Editing a minibinder against a Pieridae fatty-acid binding protein

An arginine stands out at this site, a positive charge on a strand of the target with oily phenylalanines and leucines for company. The target is a cytosolic fatty-acid binding proteins domain-containing protein from Pieridae, and the binder is a helical minibinder of 88 residues. All structures and binding effects here come from computation, not experiment.

Target sequence: MDFLGKIYKLDRSENFEEFLASLNLPEDKIAQIKIKTSQTLTKEGDNYVLTTILPDGKKEMKFQSGVEFDEKVSPEVTAKTTFTVSGNKVTQKQTFDDGKTINYVREFTADTLKVTLTSSFWDGTAVRYYVAE

Starting binder: MSYLEIILLFSGDYEFLAELVYMLERLVNRGNLTEQIRMLVKELKSFFKFEAEEMGSKEAKEYAEMLEKIEKKYDKLLRKRRKKKKKQ

Computed backbone of the complex, before any changes:
Amino acid sequence: MDFLGKIYKLDRSENFEEFLASLNLPEDKIAQIKIKTSQTLTKEGDNYVLTTILPDGKKEMKFQSGVEFDEKVSPEVTAKTTFTVSGNKVTQKQTFDDGKTINYVREFTADTLKVTLTSSFWDGTAVRYYVAE
Amino acid sequence: MSYLEIILLFSGDYEFLAELVYMLERLVNRGNLTEQIRMLVKELKSFFKFEAEEMGSKEAKEYAEMLEKIEKKYDKLLRKRRKKKKKQ
Repeated sequence: MDFLGKIYKLDRSENFEEFLASLNLPEDKIAQIKIKTSQTLTKEGDNYVLTTILPDGKKEMKFQSGVEFDEKVSPEVTAKTTFTVSGNKVTQKQTFDDGKTINYVREFTADTLKVTLTSSFWDGTAVRYYVAE
Repeated sequence: MSYLEIILLFSGDYEFLAELVYMLERLVNRGNLTEQIRMLVKELKSFFKFEAEEMGSKEAKEYAEMLEKIEKKYDKLLRKRRKKKKKQ
């Protein structure tokens, strides 16, 4: 409840270098880019809206807890996606046509949002830390 | 594993994807013309074009345009490399 409607701005990230190394590209250096996104979660009855905020745009994703829907992630790819809301923890599972999965775990506090990403095709984890504005 | 699936793992993380765009630009400018680089450029361009249309985002549009230029440069450099090899 106390986290709904708050804006959480990206603060820092973990495991970029490990993920990049897993791609086996011939270059391993990344120039740091300072664009910062924000996320907010709102609720209207049984309907949730997760909004990703960019400097001059936004992306809204509407869902009901435990209800699978078709999430269009690119012009060519749609995932079967289920969000599950349990207290201050929001889990998002995407399942793709080939059986591969991506999992996001969002853990909200009054001051922070931690997003942990895992998948069926990479044995590492990636973490994003957000701070309430 | 599809490169699109890798991009989708970080699809809500524009900072990471932007860093990847600049890395790919450097790799192509240095003449690194691997299949992995070509497929990443293609898939990132498709992703940012989609995001620009869905969000109306100036940043997503600019990254898509940058990737279009990287793609054209990659293809041009590869064609030149193949022509030099045939002449030898």

At the outset, the binder's first helix lies against target F19, L23 and F121, and D13 in the following loop pairs with that arginine, target R128. Each candidate is built on the current lead, initially this design. Edited positions are always the binder's.

We begin with E5Q+L40F. Binder E5, in helix 1, forms a salt bridge with target K100 near the like-charged D98, while L40 in helix 3 rests on target L25. Predicted binding after these edits is reduced, and the starting design stays. No reliable pose emerges, so the contacts cannot say whether the lost charge or the added bulk is responsible.

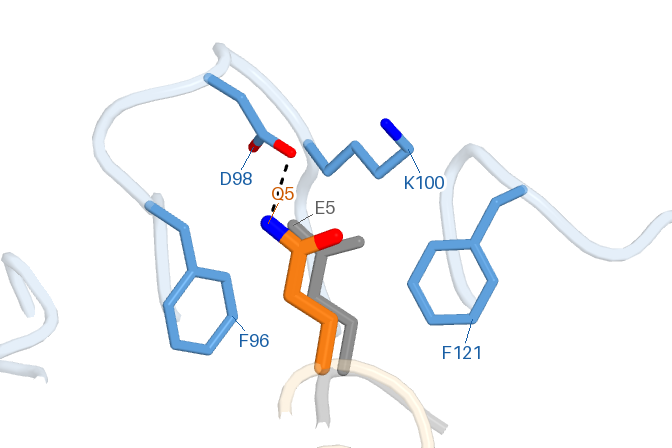
E5Q beside target F96, D98, K100 and F121, with the old side chain gray, the new one orange and target residues blue. The close-ups each come from a single predicted structure, whose polar contacts are dashed; the text counts only contacts that most of the models share.

E15D+F16Y changes helix 2, where binder E15 touches target L10, K36 and T37, and binder F16 meets the target's F16 and F19. Adding the pair is expected to tighten binding, and it becomes the current lead. In a shifted pose, D15 takes over the salt bridge to target R128 from binder D13 and hydrogen-bonds to target Q39 and Y130. Y16 lies against target F16, A126 and R128. The shorter acid seems to fit this polar cluster, though neither edit can be credited alone.

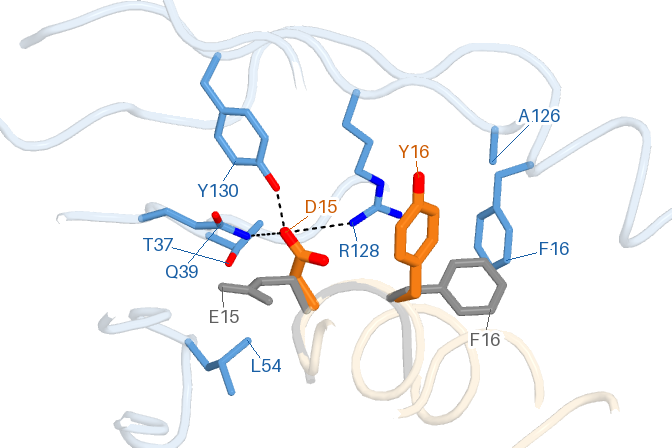
E15D+F16Y with target F16, T37, Q39, R128 and Y130, the old binder laid onto the new pose.

In G12L+I37Y, the loop glycine starts with backbone hydrogen bonds to target Q92 and Y104, and I37 in helix 3 touches target L25. When you put these edits in, predicted affinity falls sharply. The candidate has no dependable pose. Perhaps the loop has no room for a side chain there, but the tyrosine could also be at fault.

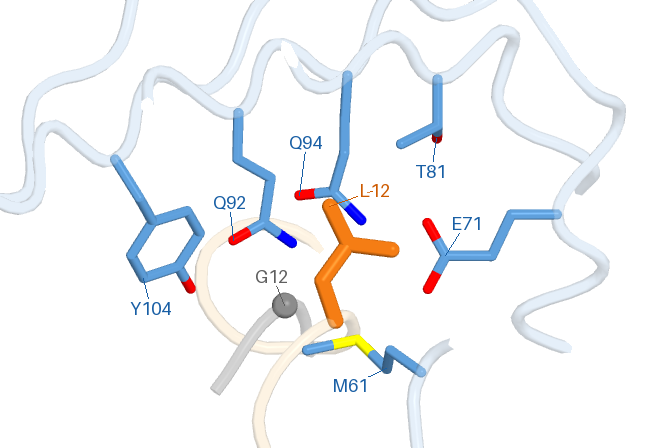
G12L laid onto the earlier pose, near target M61, Q92, Q94 and Y104.

Let's talk about Y16W+E19D. Binder Y16 sits against target F16, A126 and R128, and E19, a turn along helix 2, touches target F16 and I35 and pairs with R128. The edits badly hurt modelled binding. As the pose moves, W16 keeps those partners and adds target S13, but D19 loses the salt bridge. The shorter acid probably cannot reach, and the larger ring may also displace the binder.

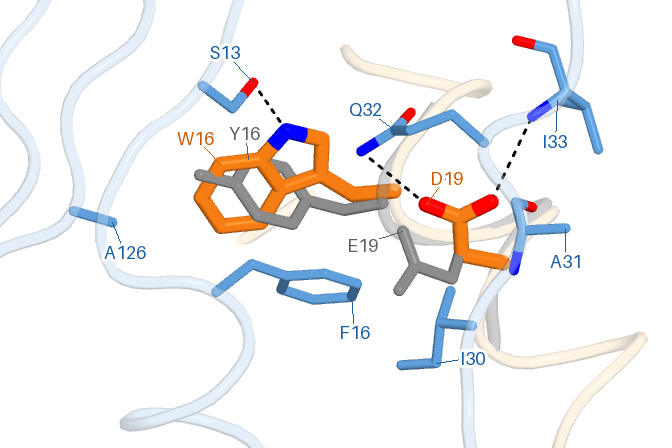
Y16W+E19D with target S13, F16, I30 and A126, the old binder laid onto the new pose.

M23I alters a helix 2 methionine that contacts target L20 and I33. With this edit, binding rises in the model, and the candidate becomes the current lead. I23 keeps target I33 and exchanges L20 for I30. A compact, branched side chain plausibly nests among these isoleucines better than flexible methionine.

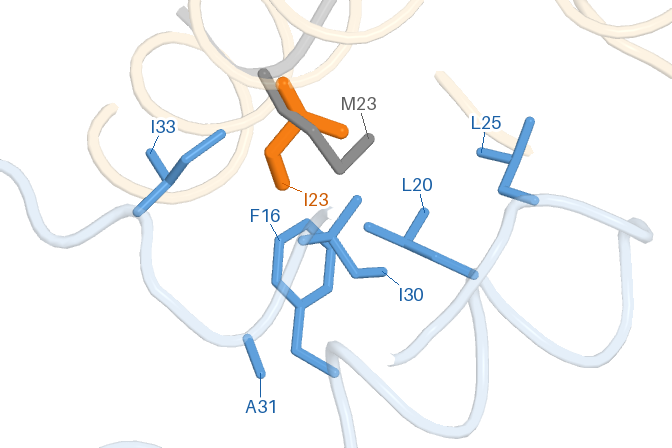
M23I among target L20, L25, I30 and I33.

F10W+R26M replaces a helix 1 ring that meets target F16, F19 and L117, and a helix 2 arginine that leans on target I33. Computed binding afterward is greatly reduced. The binder cannot be placed with confidence, so it is only a guess that tryptophan overfills the hydrophobic patch.

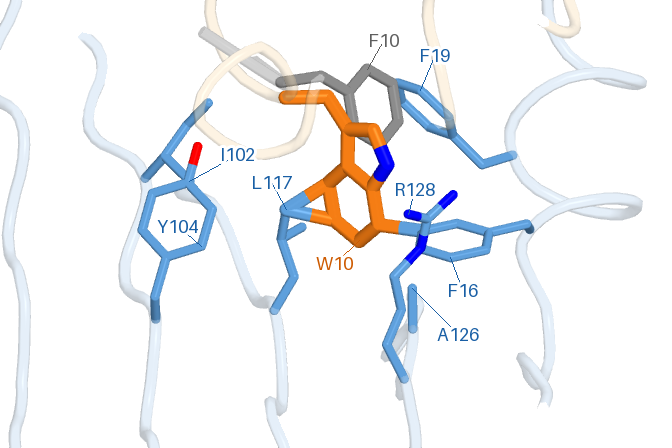
F10W with target F16, F19, Y104 and L117.

F10V+L27Y changes the same ring along with binder L27, which lies on target P26 and I30 from helix 2. Adding these edits is predicted to make binding much weaker. Again there is no trustworthy pose. Setbacks with both larger and smaller residues suggest that phenylalanine fits position 10 well, although each came with a second edit.

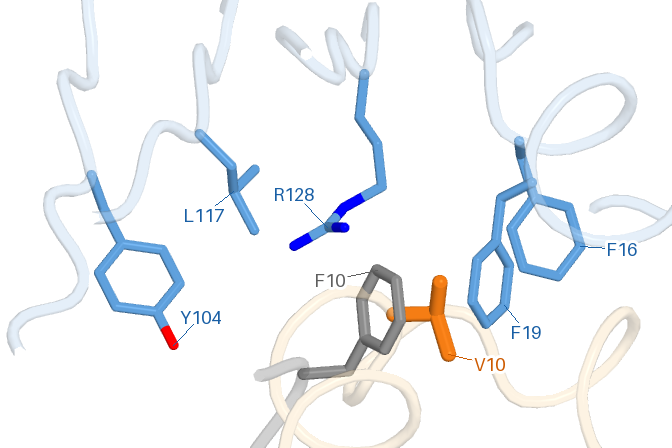
F10V with target F16, F19, Y104, L117 and R128.

E5L+M55F involves the binder's salt bridge to target K100 and a helix 3 methionine with no lasting target contact. When you put both in, computed affinity falls steeply. The pose shifts, L5 finds no steady partner, and F55 settles on target K59. Losing the charge pair may cost something, but this candidate cannot separate that from the new ring.

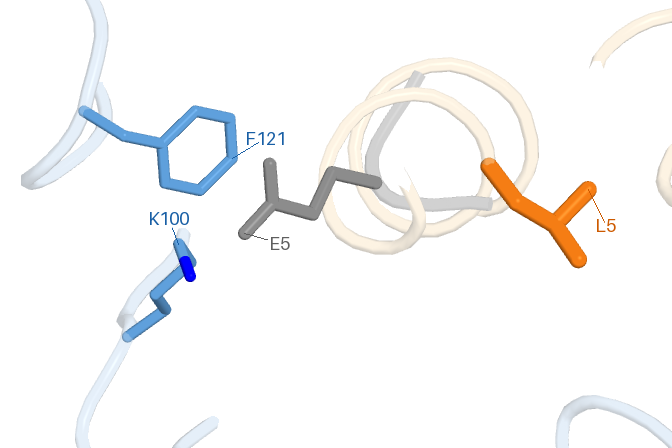
E5L beside target K100 and F121.

Consider E19A+F47I. Binder E19 pairs with target R128 and touches F16 and I35, while F47 in helix 3 only grazes target V73. The pair does serious harm to predicted binding. A19 retains just target F16, and I47 remains marginal. Losing the link to the arginine is a likely cause, though the salt bridge from binder E5 to target K100 also disappears.

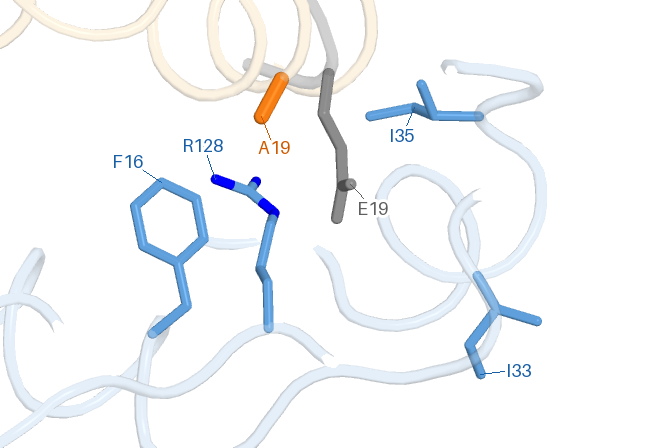
E19A with target F16, I33, I35 and R128.

L27N changes only the leucine that covers target P26 and I30. Binding drops a long way, according to the model. N27 keeps the proline but loses I30, and binder residues 11 to 13 give up hydrogen bonds to target Q94, Q92 and Q39. New polar contacts from binder D13 and D15 do not compensate. A small amide is probably a poor cover for this nonpolar surface.

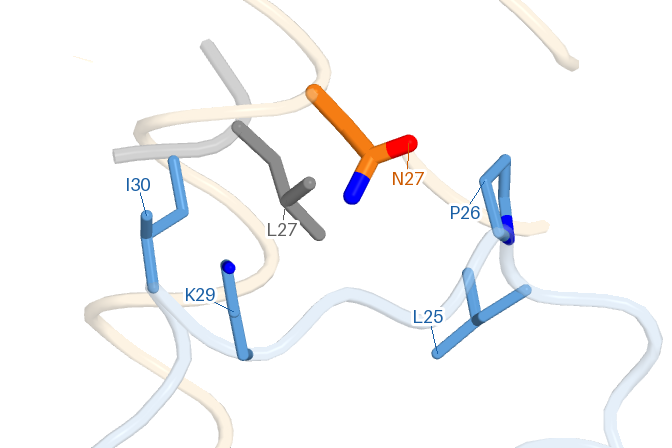
L27N near target L25, P26, K29 and I30.

E19K+I23V edits the glutamate paired with target R128 and the isoleucine against target I30 and I33. Predicted binding after the pair is far lower. In a shifted pose, K19 moves to target I33 and V23 to target L25, while binder L9 loses its backbone hydrogen bond to target Y104. The arginine may repel the lysine, and valine may be too short to fill isoleucine's place.

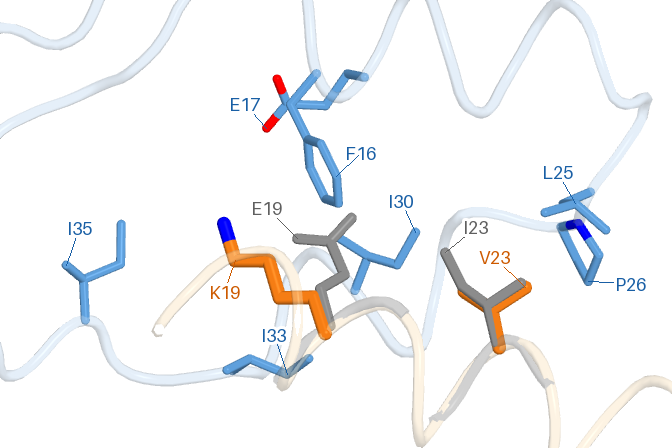
E19K+I23V with target L25, I30, I33 and I35, the old binder laid onto the new pose.

I6R+F10V acts on helix 1, where binder I6 contacts target F19 and L23, and F10 contacts target F16, F19 and L117. Adding them is expected to weaken binding greatly. No clear pose is available to interpret, but placing a charge on an oily face while shrinking its neighbor would plausibly spoil the packing.

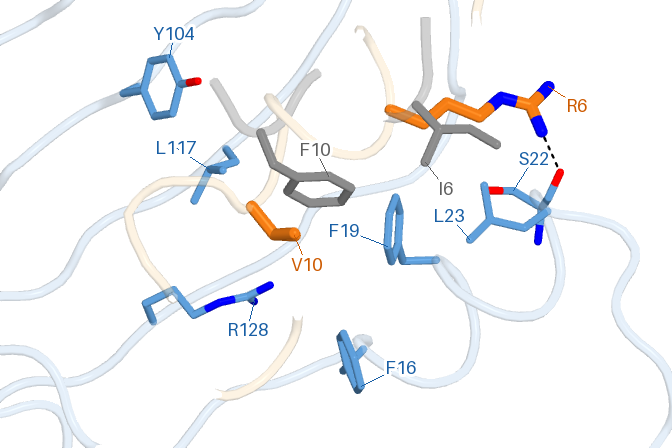
I6R+F10V among target F16, F19, L23 and L117.

M55F now comes alone, replacing the methionine that has no steady partner. When you put it into the binder, modelled affinity falls sharply. F55 again meets target K59 and the pose again shifts, this time costing hydrogen bonds to target Q92 and Q94. The ring seems to draw the binder into a poorer seating, so the earlier loss with E5L need not reflect position 5.

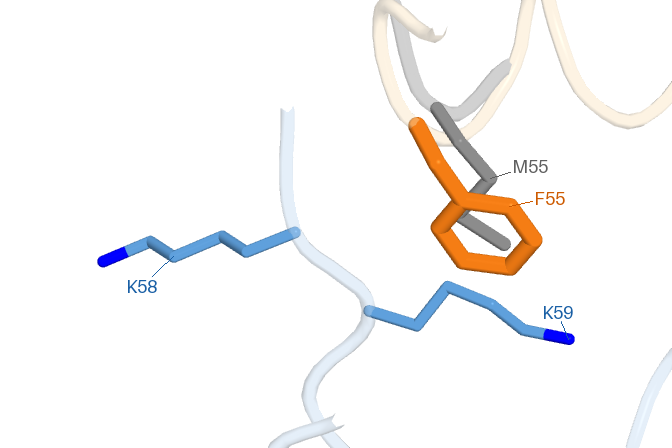
M55F beside target K58 and K59, the old binder laid onto the new pose.

Let's turn to D13R+R26S. Binder D13 hydrogen-bonds to target Q39 and rests on Y104, while R26 touches target I33. These edits severely hurt predicted binding and leave the pose uncertain. An arginine near target R106 and R128 could well be repelled, though the serine's share is unknown.

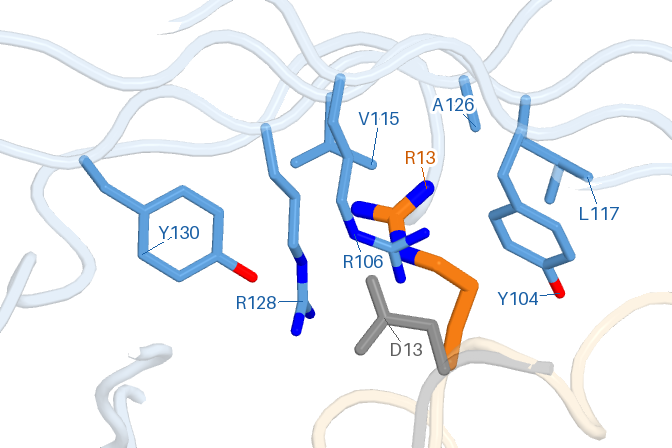
D13R laid onto the earlier pose, near target Y104, R106, R128 and Y130.

In S11Q+N32H, the serine ending helix 1 hydrogen-bonds to target Q94, and the loop asparagine brushes target P26. With both edits, computed binding rises, giving a new current lead. Q11 preserves the hydrogen bond and also lies against target V73, while H32 only skims target P26 and K29. Glutamine's extra reach is the likelier explanation, but it is not tested separately.

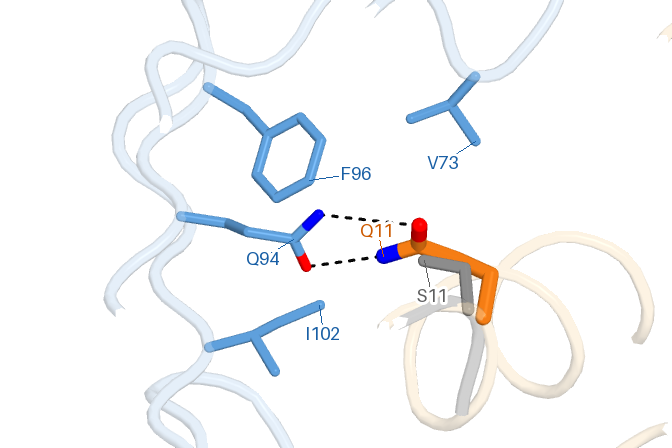
S11Q with target V73, Q94, F96 and I102.

D15L+E19N replaces both helix 2 acids that pair with target R128, of which D15 also hydrogen-bonds to target Y130. Modelled binding after this change is much reduced. The pose shifts, leaving L15 against target L10, I35 and R128, and N19 bonded to the backbone of target I33. Nonpolar contact apparently cannot replace the arginine's polar partners.

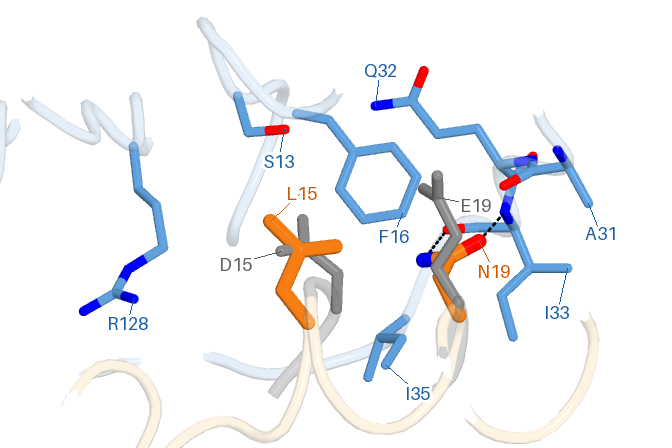
D15L+E19N with target F16, Q32, I33, I35 and R128, the old binder laid onto the new pose.

L4F+D13N changes a helix 1 leucine with no stable contact, and the loop aspartate, which now engages target Q39 and Y104 and forms a salt bridge with R106. Adding the pair is predicted to make binding tighter, and it becomes the current lead. F4 reaches target S74 and V77, and N13 hydrogen-bonds to target Q39, R106 and Y130. The gain could come from the larger ring, from an amide that both donates and accepts hydrogen bonds, or from both.

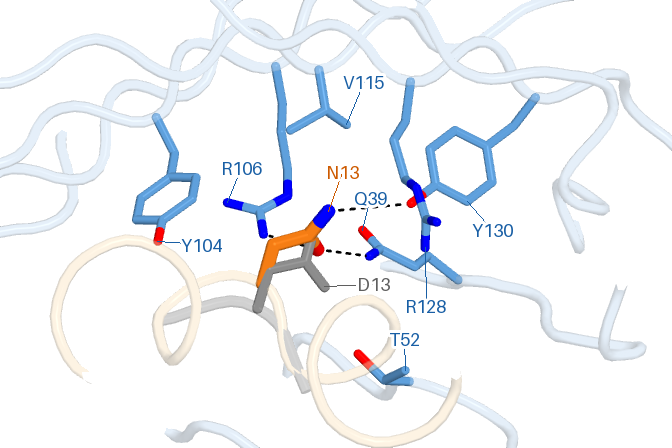
D13N among target Q39, Y104, R106 and Y130.

I6V+E19N edits the isoleucine on target F19 and L23, and the glutamate that touches target I35 and pairs with R128. When you put these in, predicted affinity roughly holds, and the current lead stays. V6 keeps both partners, and N19 hydrogen-bonds to target R128. With binder D15 still present, a neutral link to the arginine may suffice at position 19. Every earlier candidate edited there had lost that link.

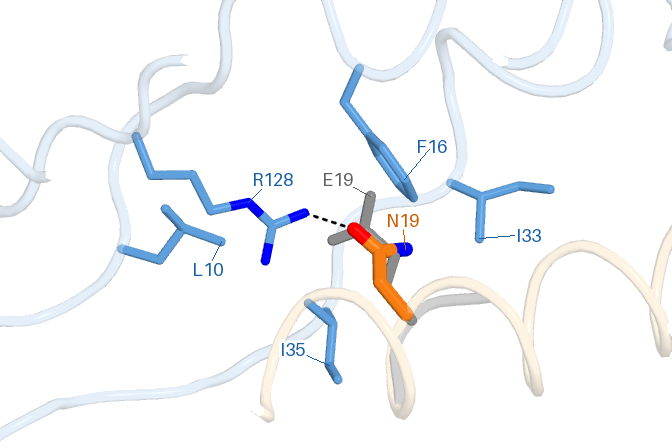
E19N with target F16, I33, I35 and R128.

The best design overall carries L4F+S11Q+D13N+E15D+F16Y+M23I+N32H. It is predicted to bind far better than the start, with a confidently modelled interface.

Final binder: MSYFEIILLFQGNYDYLAELVYILERLVNRGHLTEQIRMLVKELKSFFKFEAEEMGSKEAKEYAEMLEKIEKKYDKLLRKRRKKKKKQ

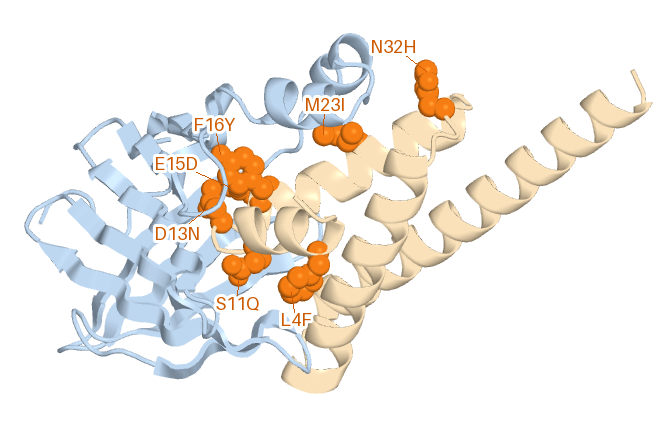
The whole final complex, with the target pale blue, the binder pale orange and side chains that differ from the start as orange spheres.

The predictions favor a binder that meets the target's strands with well-placed polar groups. That means aspartate at binder position 15 for target R128, Q39 and Y130, a glutamate or asparagine at 19 that reaches the same arginine, and glutamine, glycine and asparagine at 11 to 13 for target Q94, Q92, Y104 and R106.

Around that center they favor fitted hydrophobic packing: binder F10 and isoleucine or valine at 6 against target F19, binder Y16 against target F16, binder F4 by target V77, and binder I23 and L27 along the target stretch from L25 to I33. Single edits give the clearest evidence, supporting isoleucine at 23 and warning against asparagine at 27 and phenylalanine at 55. Paired edits suggest, less firmly, avoiding positive charge at binder positions 6, 13 and 19, bulk at 12, a resized residue at 10, and any change that strips target R128 of its polar partners.